User: The target is a PIN domain-containing protein from Rickettsia.

Target sequence: MKLLVLRLSKMIGIDTNILTRTFLEDDKIQGKAAQNFLKNNITSKIFIASYALLEFVWVLKVNKFTRQEIYETVINLIDNSGFIIGHQDIIISATEQYIKGKADFADYIIIAEGEVNSANKFITFDKDLVREVKNASYP

Starting minibinder: DERREYEELLRQLESAYERAGRKYRFWKRLVEATDGDDEESEEIRRYYRVYKGLYRILDIQVDALEEVLAAMDDDDD

Backbone model:
């Protein structure tokens, strides 16, 4: 009973905005609040949902970050011991496929999630994915 | 125990902090020598932003965890 309660109280989820404001420093007031949150909660694990990470990658893309720059950012977030990444095996696989390919990050998350769930085919209109992914085809 | 877990987390964060710090200082020096609008200059500014952001996160984490450990020492007195 006590151990279960302690485990549930050790993790705090964050949305994309906490990452965005801390990492990009694009809003001084919210940036300060996000930094204070991380400081005040250092003894808790910070959970980053896979969808929040995907949204963060989209923000980087809009800011014209290259695939290499996005890759380096994501791999360093995964390696940060204060963070827990939702669906980490899927995110790692997607990140490694992303740097080697030409499609959007979200597409590789979809492919990696399918692989974890034993999907034998992937159907897409994306010519880069059909070329890159062995079991990918047009409809 | 709790203290040992925090000390190990600090060691891991400090390792990442030192690596990110070296990259941050490298790109900072390059961006300070950059005043153009061409693609090469923009790439330098983007790498600087990557490592500035990563380094900032780690700096906050290391500083905060050092404060927690220091507070635990004071409570033991």
């Amino acid at each position: 009973m006590k151990l279960l309660v302690l485990r549930l109280s050790k993790m705090i989820g964050i949305d994309t905005n906490i990452l965005t404001r801390t990492f990009l420093e694009d809003d001084k007031i919210q940036g300060k609040a996000a930094q204070n949150f991380l400081k005040n909660n250092i003894t808790s694990k910070i959970f980053i949902a896979s969808y929040a990470l995907l949204e963060f990658v989209w923000v980087l893309k809009v800011n014209k970050f290259t695939r290499q720059e996005i890759y380096e950012t994501v791999i360093n977030l995964i390696d940060n011991s204060g963070f827990i990444i939702g669906h980490q095996d899927i995110i790692i696989s997607a990140t490694e496929q992303y740097i080697k390919g030409k499609a959007d990050f979200a597409d590789y998350i979809i492919i990696a999630e399918g692989e974890v769930n034993s999907a034998n085919k992937f159907i897409t209109f994306d010519k880069d994915l059909v070329r890159e992914v062995k079991n990918a085809s047009y409809p | 125990d709790e203290r040992r877990e925090y000390e190990e987390l600090l060691r891991q964060l400090e390792s990442a902090y030192e690596r990110a710090g070296r990259k941050y200082r490298f790109w900072k020096r390059l961006v300070e020598a950059t005043d153009g609008d061409d693609e090469e200059s923009e790439e330098i500014r983007r790498y600087y932003r990557v490592y500035k952001g990563l380094y900032r996160i780690l700096d906050i984490q290391v500083d905060a965890l050092e404060e927690v450990l220091a507070a635990m020492d004071d409570d033991d007195d």

All structures and binding outcomes here are computed predictions, not measurements.

The first design combines p.Leu13Arg in binder helix 1 with p.Glu43Ala and p.Arg49Leu in helix 2. Leu13 grazes the target's Asn80–Gly82 loop, Glu43 sits near like-charged target Glu69, and Arg49 rests on target Phe65. Would you expect these mutations to help?

Expert: No, they should greatly hinder engagement, so the start remains the baseline. Leu49 still meets target Phe65, but binder Leu9 and Gln12 lose target Ser81. The long, charged Arg13 may displace helix 1, though its effect isn't isolated.

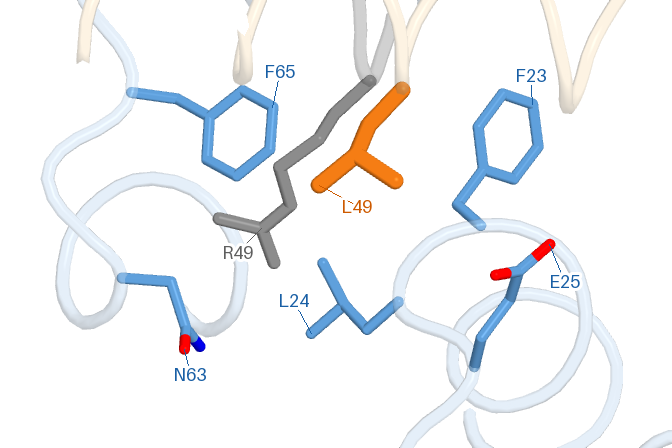
The p.Arg49Leu site, old side chain gray and new orange, with target residues including Asn63 and Phe65 in blue. These views use one predicted model apiece and draw its polar contacts as dashes; a bond that most other predictions lack is treated as absent in the text.

User: In helix 2, binder Leu54 lies against target Phe23 and Asn76, and binder Glu67 forms a salt bridge with target Lys39. True or false: p.Leu54Arg with p.Glu67Arg weakens binding.

Expert: True, predicted binding is weaker. Arg54 keeps target Asn76 but loses Phe23, and Arg67 has no steady partner. A charge probably suits that aromatic neighbor less than leucine does.

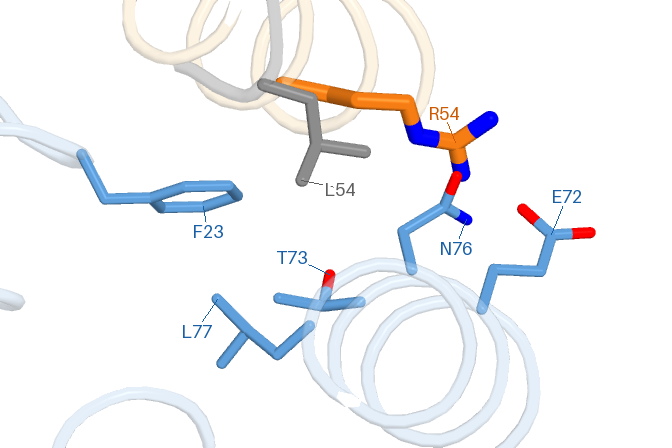
Mutation p.Leu54Arg with target Phe23 and Asn76.

User: Binder Lys52, in helix 2, brushes target Glu25. What's the outcome of p.Lys52Ala plus p.Glu67Ala, which replaces the partner of target Lys39?

Expert: A predicted improvement, and this becomes the baseline. Neither alanine makes a steady target contact, so the salt bridge appears dispensable. The contacts don't explain the gain, though alanine's preference for helices may contribute.

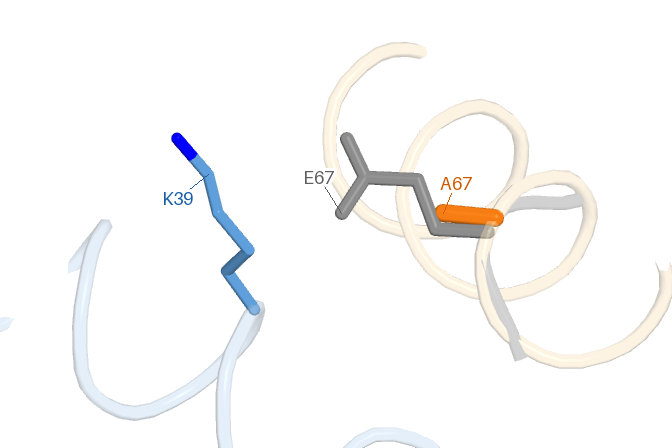
Mutation p.Glu67Ala with target Lys39.

User: Binder Glu2, in helix 1, pairs with target Arg7, while binder Ala64, in helix 2, sits against target Lys39 and Ile42. What would you expect from p.Glu2Tyr and p.Ala64Val?

Expert: Expect much weaker binding. Tyr2 only skims target Val5, while Val64 keeps alanine's partners. The lost charge pair could be responsible, as could valine's poorer fit in a helix.

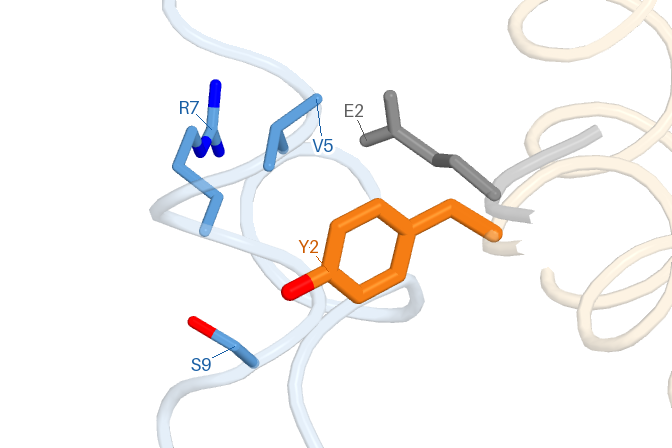
Mutation p.Glu2Tyr with target Val5, Arg7 and Ser9.

User: Binder Gln12, in helix 1, touches and hydrogen-bonds to target Ser81, and binder Arg49 meets target Phe65. Tell me if p.Gln12Leu with p.Arg49Trp compromises binding.

Expert: Yes, predicted binding is compromised. Both new residues keep those neighbors, but leucine's side chain cannot form the hydrogen bond, which may account for some of the loss.

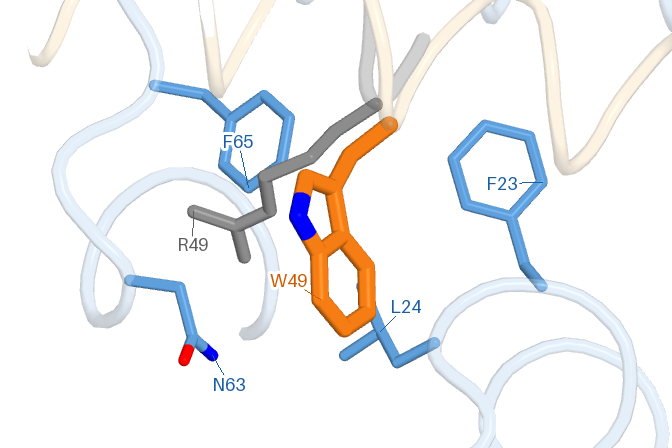
Mutation p.Arg49Trp with target Phe23, Leu24, Asn63 and Phe65.

User: Next come p.Gln12Ser, at that same Ser81 contact, and p.Ile60Trp and p.Asp75His in helix 2. Ile60 nestles against target Gln35, Leu38 and Lys39, and Asp75 grazes target Lys2. Is this design affinity-enhancing, affinity-reducing or neutral?

Expert: Affinity-reducing, as modelled. Ser12 keeps the hydrogen bond but loses packing, Trp60 adds target Thr22, and His75 has no steady contact. Serine may be too short or tryptophan too bulky.

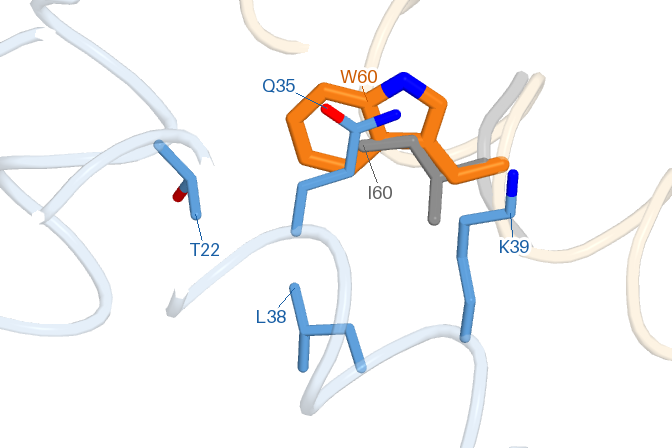
Mutation p.Ile60Trp with target Thr22, Gln35, Leu38 and Lys39.

User: In helix 2, binder Arg46 forms a salt bridge with target Glu69 and a hydrogen bond to the target's Lys64 backbone. Binder Gly53 just reaches target Phe23. Should p.Arg46Asn with p.Gly53Thr help engagement?

Expert: No, they are predicted to hinder it severely. Asn46 touches target Glu69 but makes neither bond. Thr53 presses on target Phe23, whose backbone loses its hydrogen bond from binder Arg56. Contacts with target Phe83 and Leu38 also go, suggesting that added bulk shifts the helix.

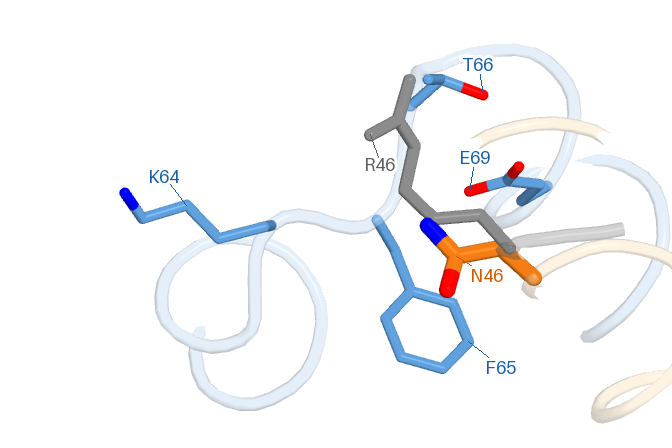
Mutation p.Arg46Asn with target Lys64 and Glu69.

User: Binder Tyr51, in helix 2, hydrogen-bonds to target Glu72. True or false: p.Tyr51Trp makes a weaker binder.

Expert: False; predicted binding barely shifts, and the baseline keeps tyrosine. Trp51 gives up the hydrogen bond and leans on target Asn76, apparently an even trade.

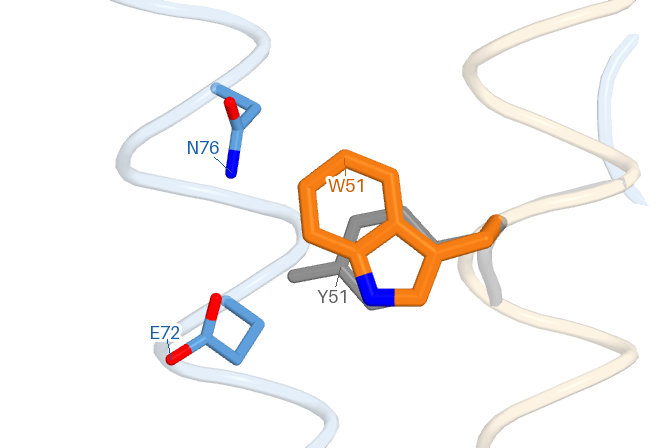
Mutation p.Tyr51Trp with target Glu72 and Asn76.

User: Binder Tyr47, a turn earlier, lies against target Glu69. What's the binding outcome of p.Tyr47Leu?

Expert: A predicted reduction. Leu47 still touches target Glu69, but probably covers that surface less well than a broad aromatic ring.

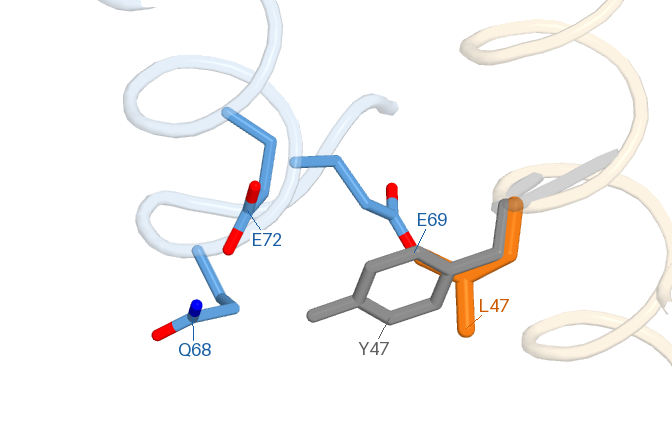
Mutation p.Tyr47Leu with target Gln68, Glu69 and Glu72.

User: Along helix 2, binder Glu43 is near target Glu69, binder Val50 contacts target Phe65 and Glu69, and binder Gly53 skims target Phe23. What would you expect from p.Glu43Tyr, p.Val50Tyr and p.Gly53Tyr?

Expert: Expect far weaker binding. The binder cannot be placed reliably, so its new contacts are unknown. Large rings at 50 and 53 plausibly keep the helix from seating.

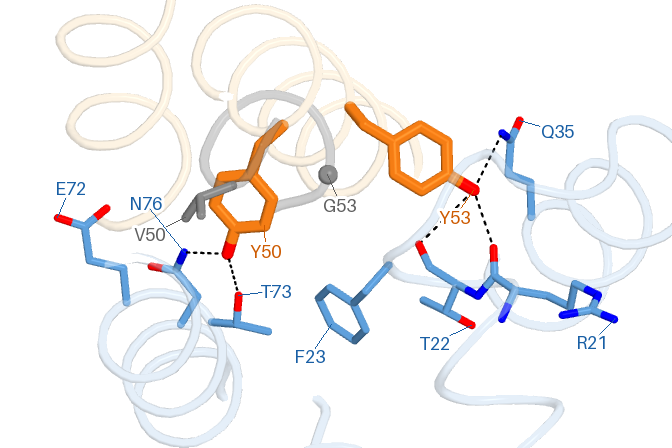
Mutations p.Val50Tyr and p.Gly53Tyr with target residues including Phe23, Glu72 and Thr73.

User: Binder Ala20, in helix 1, has no steady target contact. Tell me if p.Ala20Val compromises binding.

Expert: It doesn't; predicted binding strengthens, and Val20 joins the baseline. It only brushes target Asn76, but binder Leu54 gains target Leu77, and binder Arg46 trades its backbone bond to target Lys64 for contact with Phe65. Valine may act indirectly by adjusting how the helices sit.

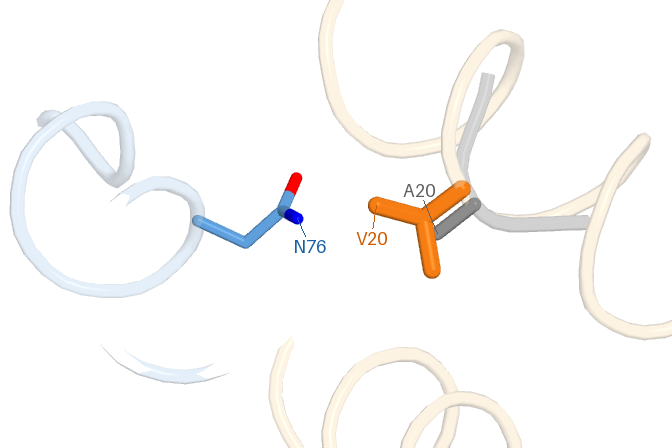
Mutation p.Ala20Val with target Asn76.

User: Binder Gln12 bonds to target Ser81, binder Leu13 grazes that loop, and binder Ala64 meets target Lys39 and Ile42. How would you classify p.Gln12Asn, p.Leu13Tyr and p.Ala64Ser together?

Expert: Strongly affinity-reducing, by prediction. Asn12 keeps the bond without the packing, Tyr13 lies on the loop and bonds to the target's Gly82 backbone, and Ser64 keeps alanine's neighbors. Binder Arg49 and Leu54 lose target Phe65 and Leu77, respectively. Lost packing and a hydroxyl beside nonpolar target Ile42 may outweigh the new bond.

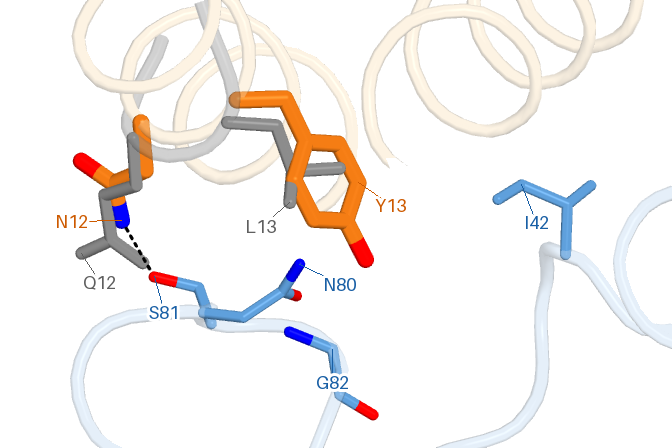
Mutations p.Leu13Tyr and p.Gln12Asn with target Ile42, Asn80, Ser81 and Gly82.

User: Asp35 sits in a binder loop without a steady target partner. Would you expect p.Asp35Glu to help?

Expert: No, modelled engagement seems unaffected, and the baseline stands. Glu35 finds no partner either, as one might expect when the same charge stays away from the interface.

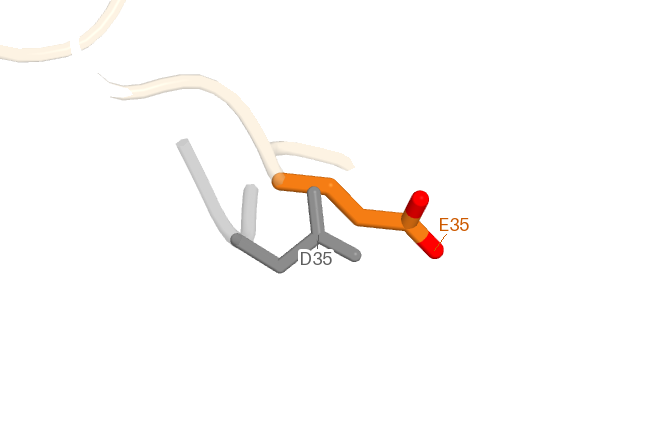
Mutation p.Asp35Glu, with no target residue close enough to draw.

User: In helix 2, binder Val50 touches target Phe65, binder Ile57 touches target Thr22 and Phe83, and binder Leu65 touches target Ile42. True or false: combining p.Val50Met, p.Ile57Tyr and p.Leu65Val weakens binding.

Expert: True, predicted binding is much weaker, and no dependable arrangement emerges. Enlarging two packing residues while shrinking a third may spoil the fit, but none can be singled out.

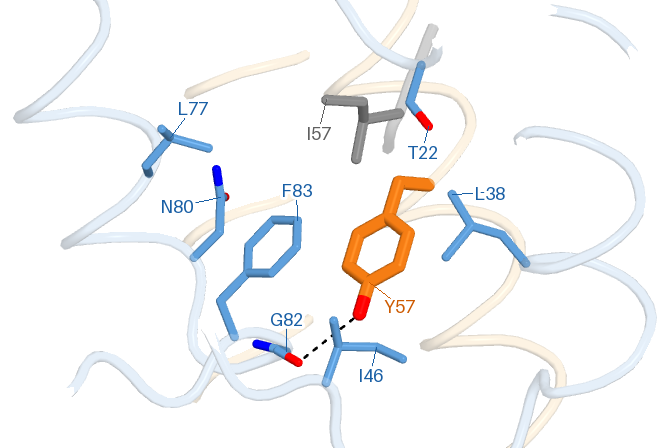
Mutation p.Ile57Tyr with target residues including Thr22, Leu38 and Phe83.

User: What's the outcome of p.Leu13Tyr alone, where leucine lightly touches the target's Asn80–Gly82 loop?

Expert: A reduction in predicted binding. Tyr13 settles against target Ile42, Ser81 and Gly82, but binder Arg46 and Leu54 lose target Phe65 and Leu77, so the ring may tilt the binder. The steeper loss alongside p.Gln12Asn and p.Ala64Ser suggests that at least one of those adds harm.

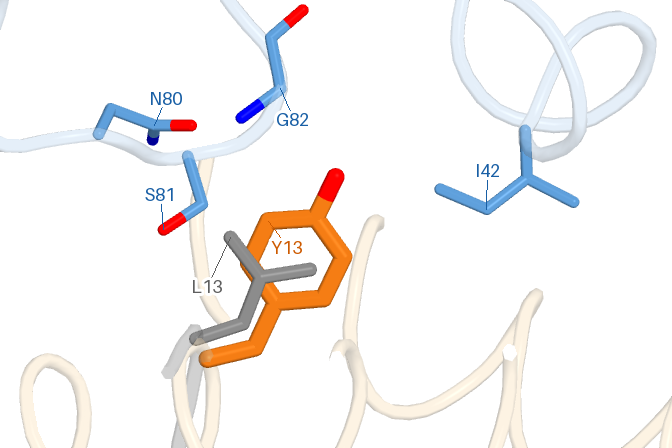
Mutation p.Leu13Tyr with target Ile42, Asn80, Ser81 and Gly82.

User: Binder Gln61, in helix 2, touches target Ile42 and hydrogen-bonds to target Asn80, while binder Val50 rests on target Phe65. What would you expect from p.Val50Met with p.Gln61Ile?

Expert: Expect much weaker binding. Met50 leaves target Phe65 for Glu69, Glu72 and Thr73, and Ile61 keeps target Ile42 but loses the hydrogen bond. Either crowding at 50 or the missing bond could explain it.

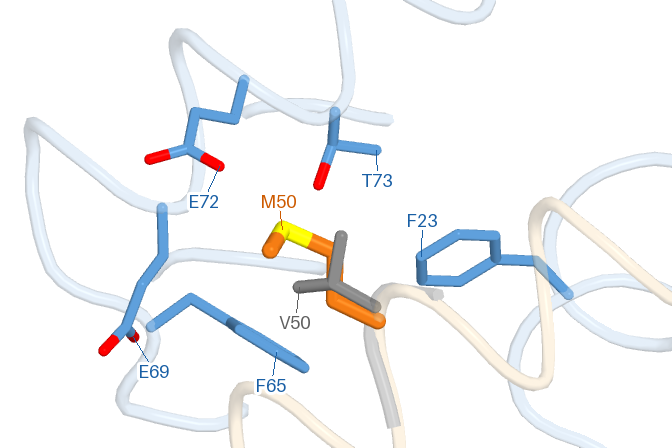
Mutation p.Val50Met with target Phe65, Glu69, Glu72 and Thr73.

User: Binder Arg46 now touches target Phe65 and pairs with target Glu69, which binder Tyr47 also contacts. Binder Asp63, further along helix 2, has no steady target partner. Tell me if p.Arg46Gly, p.Tyr47Trp and p.Asp63Thr compromise binding.

Expert: They don't; predicted binding strengthens, and all three enter the baseline. Trp47 spreads across target Gln68, Glu69 and Glu72, with a backbone hydrogen bond to Glu69. Gly46 hardly touches the target, and Thr63 has no steady contact. Binder Val50 and Tyr51 gain packing against target Glu72, and binder Arg49 bonds to the target's Asn63 backbone. Glycine may make room for the larger ring, though no mutation is isolated.

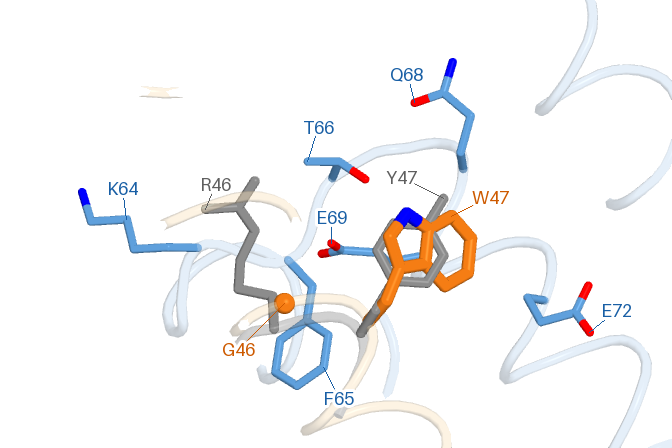
Mutations p.Tyr47Trp and p.Arg46Gly with target Phe65, Gln68, Glu69 and Glu72.

User: Binder Arg49 thus contacts target Asn63 and Phe65, and binder Ala64 still meets target Lys39 and Ile42. Classify p.Arg49Val with p.Ala64Tyr.

Expert: Affinity-reducing in the prediction. Val49 keeps target Phe65 but loses the Asn63 bond, and Tyr64 keeps alanine's neighbors. Binder Arg56 also loses its bond to target Phe23. Lost hydrogen bonds or bulk at 64 may be the cause.

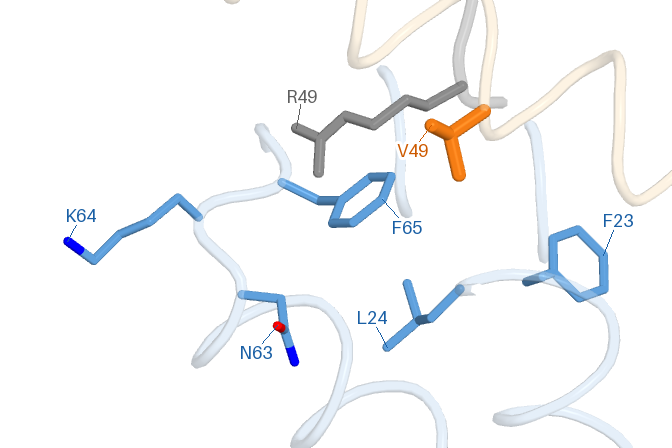
Mutation p.Arg49Val with target residues including Asn63 and Phe65.

User: Which design is best overall?

Expert: The last baseline, carrying p.Ala20Val, p.Arg46Gly, p.Tyr47Trp, p.Lys52Ala, p.Asp63Thr and p.Glu67Ala. It is predicted to bind far better than the start, with a confidently modelled interface.

Final sequence: DERREYEELLRQLESAYERVGRKYRFWKRLVEATDGDDEESEEIRGWYRVYAGLYRILDIQVTALEAVLAAMDDDDD

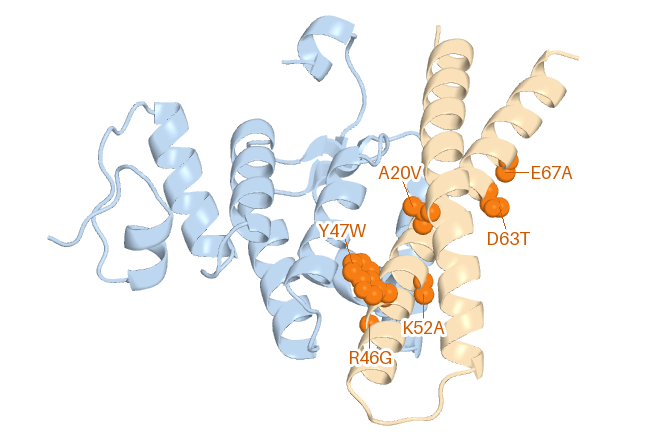
The final complex, target pale blue and binder pale orange, with side chains that differ from the start as orange spheres.

User: What does this target want from a binder?

Expert: The predictions favor a closely seated helix 2 with a nonpolar stripe. Binder Val50, Leu54, Ile57 and Ile60 cover target Phe65, Phe23, Phe83 and Leu38, respectively, while binder Ala64 and Leu65 meet target Ile42. Position 47 appears to prefer a broad aromatic ring, 51 accepts tyrosine or tryptophan, and valine beats alanine at 20.

Around that stripe, the favored design keeps polar side chains. Binder Gln12 and Gln61 hydrogen-bond to target Ser81 and Asn80, binder Arg49 and Arg56 reach the target's backbone, and binder Arg19 and Arg56 pair with target Asp79 and Glu25. The salt bridges from binder positions 46 and 67 seem expendable.

The predictions disfavor tyrosine at 13 and leucine at 47. More tentatively, since these mutations come only in combinations, they argue against extra bulk at 50, 53, 57, 60 and 64, charge at 54, and nonpolar replacements at 12, 49 and 61.